# Reshaping a nanobody against a hydrogenase maturation factor

The nanobody covers a patch of helix, strand and adjoining loop on a hydrogenase maturation factor from Burkholderiaceae. All structures here are modeled, and every verdict on binding is a prediction drawn from them, not a measurement.

Target: MRTYEHHGFTLEVSVESDFTFRPVDRTAMHAGYVAVVRVLQAGHVVATFSPLRYGDVAGRPFNTEVDALTGGHDAASKIVDELFSQS

Starting nanobody: DVQLQASGGGSVQAGGSLRLSCVASQNIFSNYLVGWYRQVPGSQRERVALIHQGMIKYAGSVEGRFTISRDNAKNSIYLQMNNLKPEDSAVYYCRAFLNPDYWGQGTQVTVSS

Numbering is sequential along each chain, not an antibody scheme. Initially, binder L33, L50, H52 and M55 cover a hydrophobic patch around target F49, I79 and L83. Binder R47 and R95 form salt bridges with target E82, and binder D101 with target K78.

## Variant 1: Y32W, L50P

Y32W in CDR1 and L50P in CDR2 have a positive predicted effect against the starting design. Tryptophan stays against target Y54 but loses tyrosine's hydrogen bond to the target R53 backbone. Proline, like leucine, meets target E82 and L83. Binder L33 and H52 gain contacts on the target helix, so a closer overall fit may be responsible. This becomes the current lead.

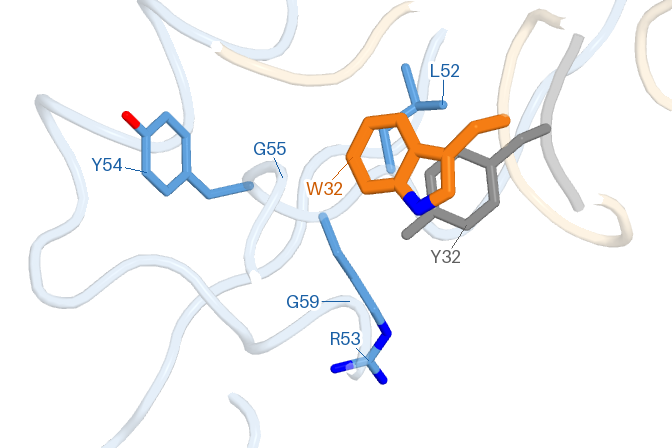
Y32W, old side chain gray and new orange, with target R53, Y54 and G55 in blue. Each close-up shows one of several predicted models, with close polar atoms joined by dashes; the text follows the consensus of the predictions, so the two can differ.

## Variant 2: H52D, K57I, N99M

The predicted effect of H52D, K57I and N99M is strongly negative. No reliable binding arrangement emerges. In the current lead, which stays, H52 lies against target F49 and I79, where burying a carboxylate could be costly, although the other changes may contribute.

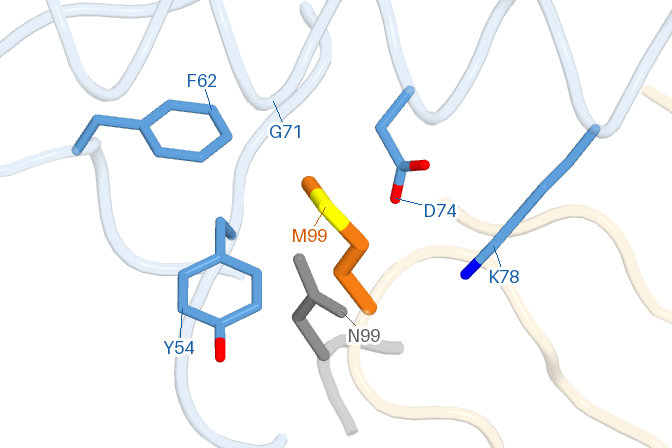
N99M with target Y54, F62, G71, D74 and K78.

## Variant 3: I51M, D101W

I51M with D101W is predicted to be neutral. Either side chain at binder position 51 only grazes target L83. In CDR3, tryptophan replaces the salt bridge to target K78 with packing against that lysine, perhaps an even trade. Neither change is kept.

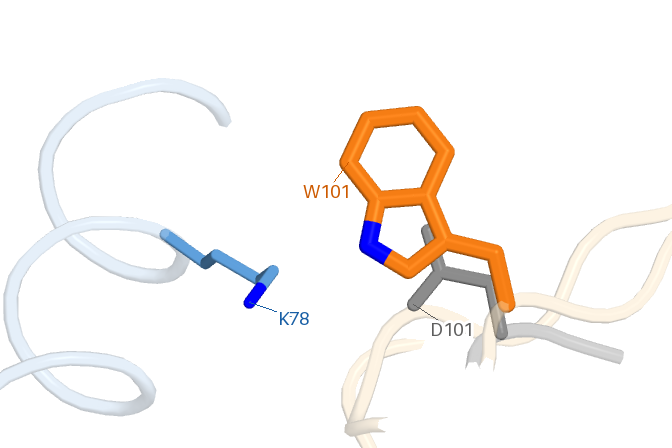
D101W with target K78.

## Variant 4: P50L, H52F, M55I

Three CDR2 changes, P50L, H52F and M55I, leave the prediction about level. Leucine keeps proline's partners, and phenylalanine adds target L83, but isoleucine gives up target F49 and F84. The salt bridge to target K78 also disappears. Gains and losses may cancel, and the current lead stands.

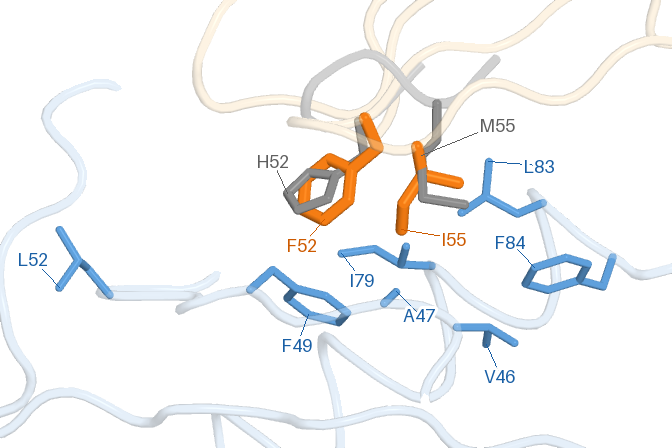
H52F and M55I with target A47, F49, I79, L83 and F84.

## Variant 5: L33R, K57T, F97I

Combining L33R, K57T and F97I has a large negative predicted effect, and the set is dropped. The binder cannot be placed with confidence. Its L33 normally rests on the target helix, including I79 and L83, a plausibly poor home for charged arginine, but three simultaneous changes leave the cause open.

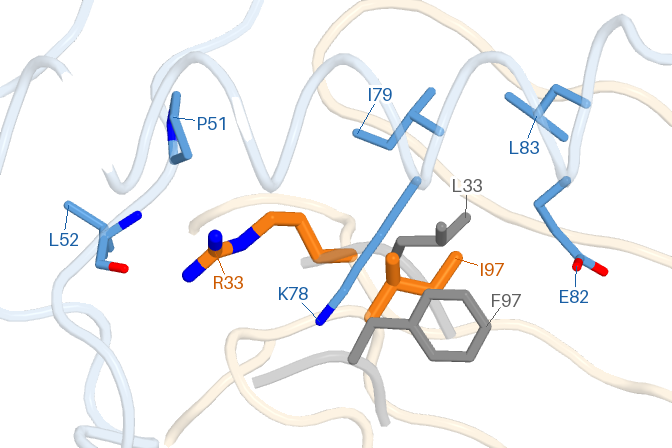
L33R and F97I with target K78, I79, E82 and L83.

## Variant 6: W32Y, N99T

With W32Y and N99T, the predicted effect is neutral. Tyrosine exchanges packing on target Y54 for hydrogen bonds to the backbone of target G55 and D56, possibly of similar worth. Binder position 99 remains marginal to the interface. Variant 1 is still the current lead.

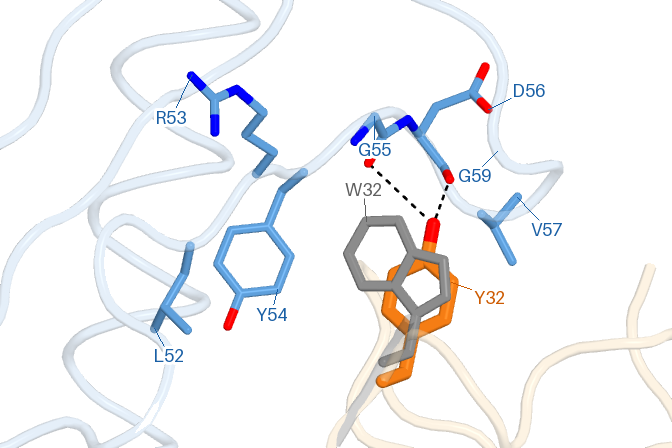
W32Y with target Y54, G55 and D56.

## Variant 7: N31R, M55I

For N31R and M55I, the predicted effect is positive. Asparagine has no stable partner here, whereas the longer arginine hydrogen-bonds to the backbone of target V57 and A58. Isoleucine retains target F49, L83 and F84. A better hold on the target loop may outweigh the lost salt bridge between binder D101 and target K78. Both changes enter the current lead.

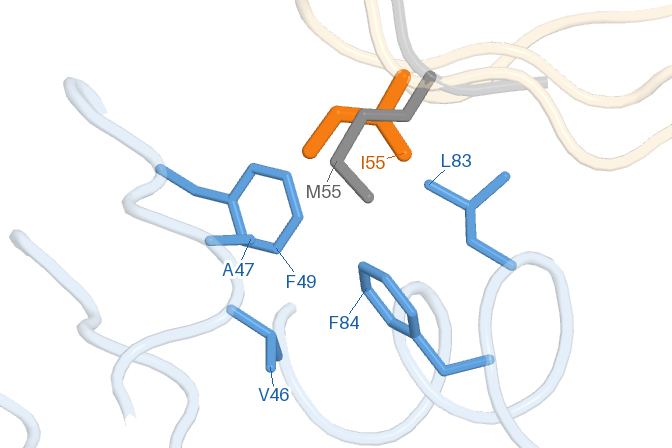
M55I with target A47, F49, L83 and F84.

## Variant 8: R31T, Q53L

R31T and Q53L together give a negative predicted effect. Short threonine loses arginine's bonds to the target loop, and leucine cannot reproduce glutamine's hydrogen bond to the target S50 backbone. Losing these polar anchors probably explains the decline, and neither change is retained.

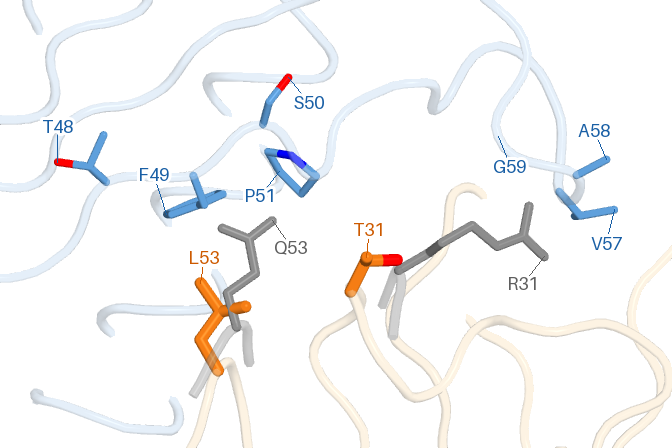
Q53L and R31T with target F49, S50, V57 and A58.

## Variant 9: F97V

On its own, F97V makes no appreciable predicted difference. The smaller side chain leaves target E82, while binder R47 and R95 gain polar contacts with that residue, which may compensate. The current lead keeps phenylalanine.

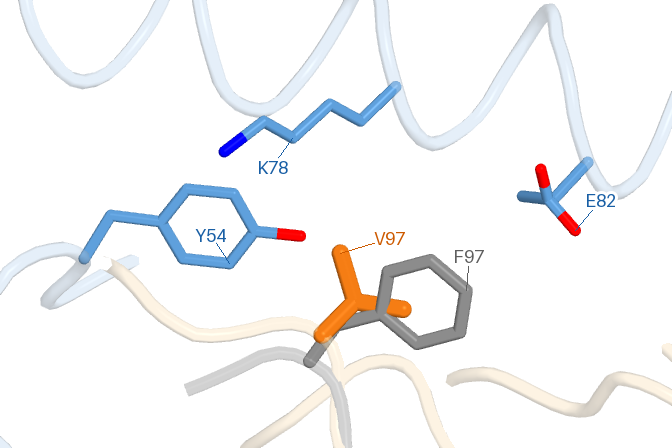
F97V with target Y54, K78 and E82.

## Variant 10: N99L, P100D

The CDR3 pair N99L and P100D has a positive predicted effect and joins the current lead. Position 99 trades a backbone hydrogen bond with target G55 for packing against target Y54, F62, G71 and D74, and binder L98 gains target A75. Aspartate hardly reaches the target, so the added nonpolar burial is the likelier explanation, though neither change is tested alone.

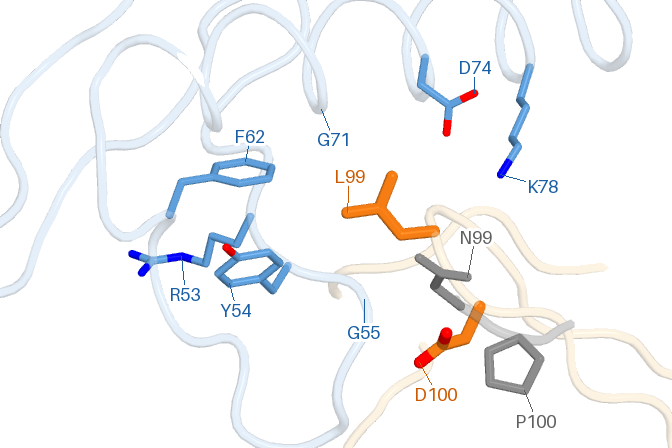
N99L and P100D, with the old binder laid onto the new pose, near target Y54, F62, G71 and D74.

## Variant 11: L33V, L98N

The prediction turns sharply negative with L33V and L98N. Shorter valine keeps target I79 but loses E82 and L83. Polar asparagine gives up leucine's packing on target A75 and I79. Both changes thin the cover over the target helix, a likely reason for the drop, and both are discarded.

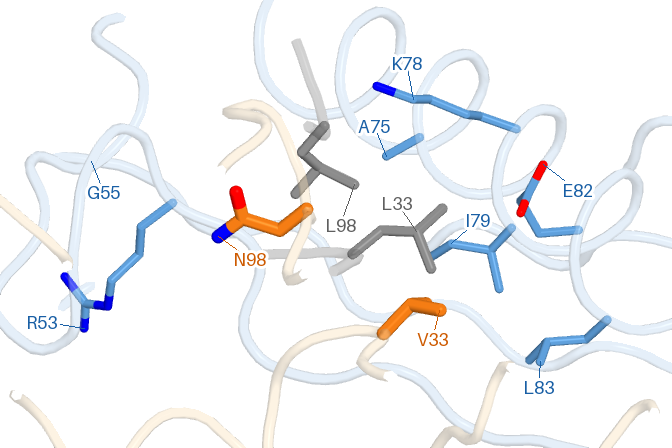
L98N and L33V with target A75, I79, E82 and L83.

## Variant 12: I28V, R31P, L98F

I28V, R31P and L98F have a strongly negative predicted effect. Valine gains packing on target V57, but proline cannot donate arginine's hydrogen bond to it. Phenylalanine leaves target A75 and I79 for target L52 and R53, suggesting that the ring fits leucine's site poorly. The current lead is unchanged.

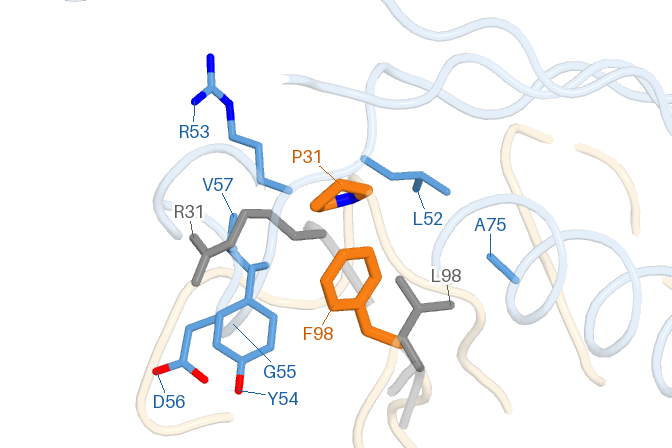
L98F and R31P with target L52, R53, V57 and A75.

## Variant 13: V34G, H52F, F97V

V34G, H52F and F97V produce a large positive predicted effect. Phenylalanine at 52 adds target L83 to F49 and I79, valine at 97 keeps target K78 but not E82, and position 34 has no stable contact before or after. The binder repositions: its Q26 and N27 bond to the target loop, while its R31 releases target V57.

H52F and F97V each appeared in a neutral variant, so the gain may depend on glycine, on the combination or on intervening changes. All three pass into the current lead.

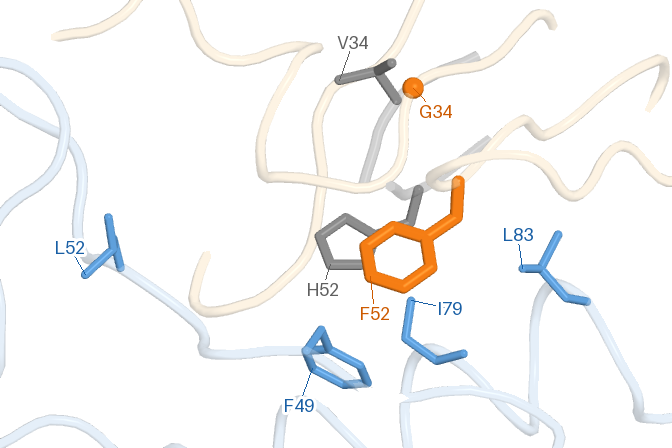
H52F and V34G with target F49, L52, I79 and L83.

## Variant 14: L33F

The single change L33F is strongly negative in prediction and is not kept. The ring retains target E82 and L83 but loses I79, and the binder moves, breaking the loop bonds made by its Q26 and N27. Hydrophobicity alone seems insufficient here; shape probably matters too.

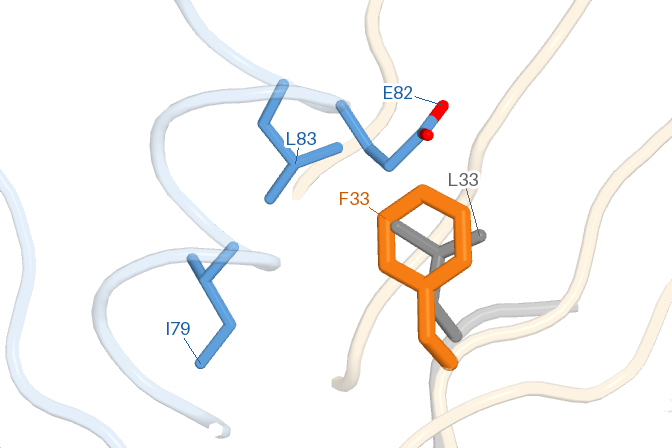
L33F with target I79, E82 and L83.

## Variant 15: Q26D, W32N, L99P

A large negative predicted effect follows Q26D, W32N and L99P. Binder positions 26 and 32 both lose their packing on target Y54 and their hydrogen bonds to the surrounding backbone. Proline still meets target F62 and G71 as the binder shifts. The loosening of CDR1 is a plausible cause, and variant 13 remains the current lead.

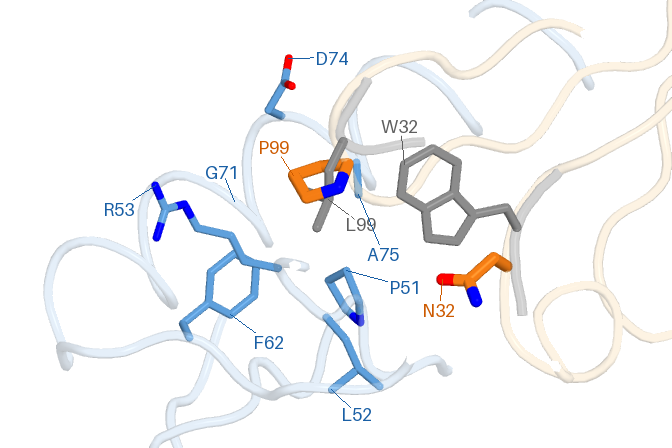
L99P and W32N with target L52, R53, F62 and G71.

## Variant 16: R31N

R31N, restoring the starting residue, has a positive predicted effect. Arginine by now only rests against target L52 and Y54. Asparagine keeps those contacts, adds target P51 and hydrogen-bonds to the backbone of target S50 and L52. A compact amide apparently suits the repositioned CDR1, which argues for revisiting earlier changes after a binder moves. This becomes the current lead.

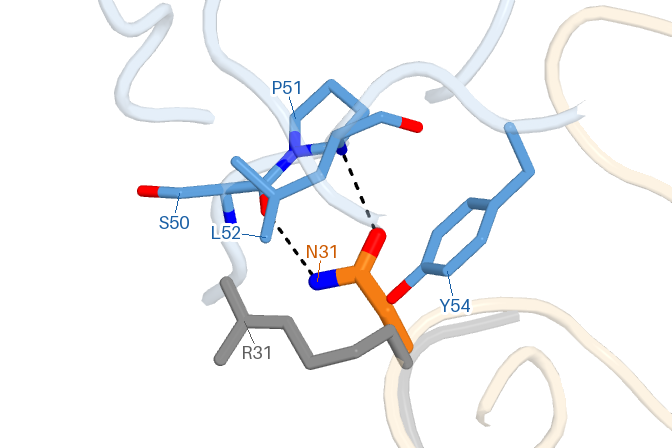
R31N with target S50, P51, L52 and Y54.

## Variant 17: I28L, F52H

For I28L with F52H, the predicted effect is strongly negative. Leucine largely withdraws from target Y54, and binder N27 and Q53 lose hydrogen bonds to target Y54 and T48, respectively. Histidine touches the same residues as phenylalanine, so its contacts do not explain the drop, though its polarity may count. Neither change is adopted.

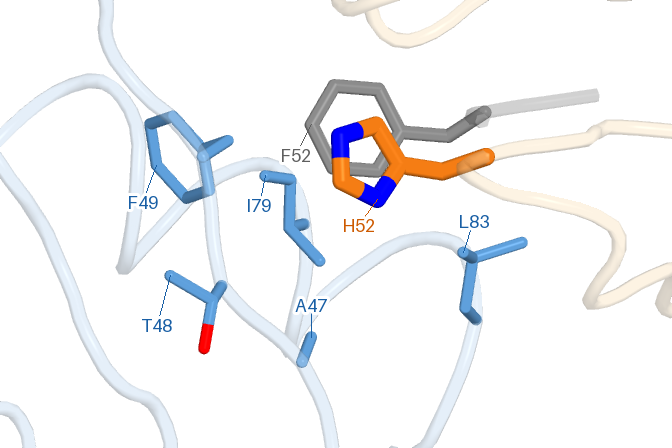
F52H with target F49, I79 and L83.

## The resulting design

Variant 16 is the best overall, with predicted binding far better than at the start and a confidently modeled interface. It carries Y32W, V34G, L50P, H52F, M55I, F97V, N99L and P100D.

Final nanobody: DVQLQASGGGSVQAGGSLRLSCVASQNIFSNWLGGWYRQVPGSQRERVAPIFQGIIKYAGSVEGRFTISRDNAKNSIYLQMNNLKPEDSAVYYCRAVLLDDYWGQGTQVTVSS

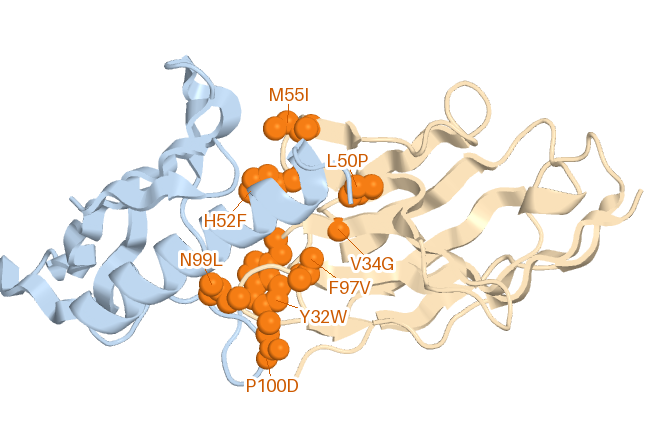
The final complex, target pale blue and binder pale orange, with side chains that differ from the start as orange spheres.

## What this target wants from a binder

The predictions favor closely fitted hydrophobic side chains over the helix and strand: leucine at binder position 33 on target I79 and L83, and phenylalanine at 52 on those residues and target F49. In CDR3, they favor leucine at 98 on target A75 and I79, and at 99 on target F62 and G71. Of these positions, only 33 is tested alone.

Along the target loop, they favor packing around Y54 from binder I28 and W32, plus hydrogen bonds to the backbone from amides at binder 26 and 31. Binder Y37, R47 and R95 give target E82 polar partners, though they are never varied. The salt bridge to target K78 appears dispensable.

The predictions argue against an aromatic ring at binder 33. Less directly, from grouped changes, they also disfavor charge on the hydrophobic patch, shrinking binder L33, making binder L98 polar or bulky, and stripping CDR1 of its hold around target Y54.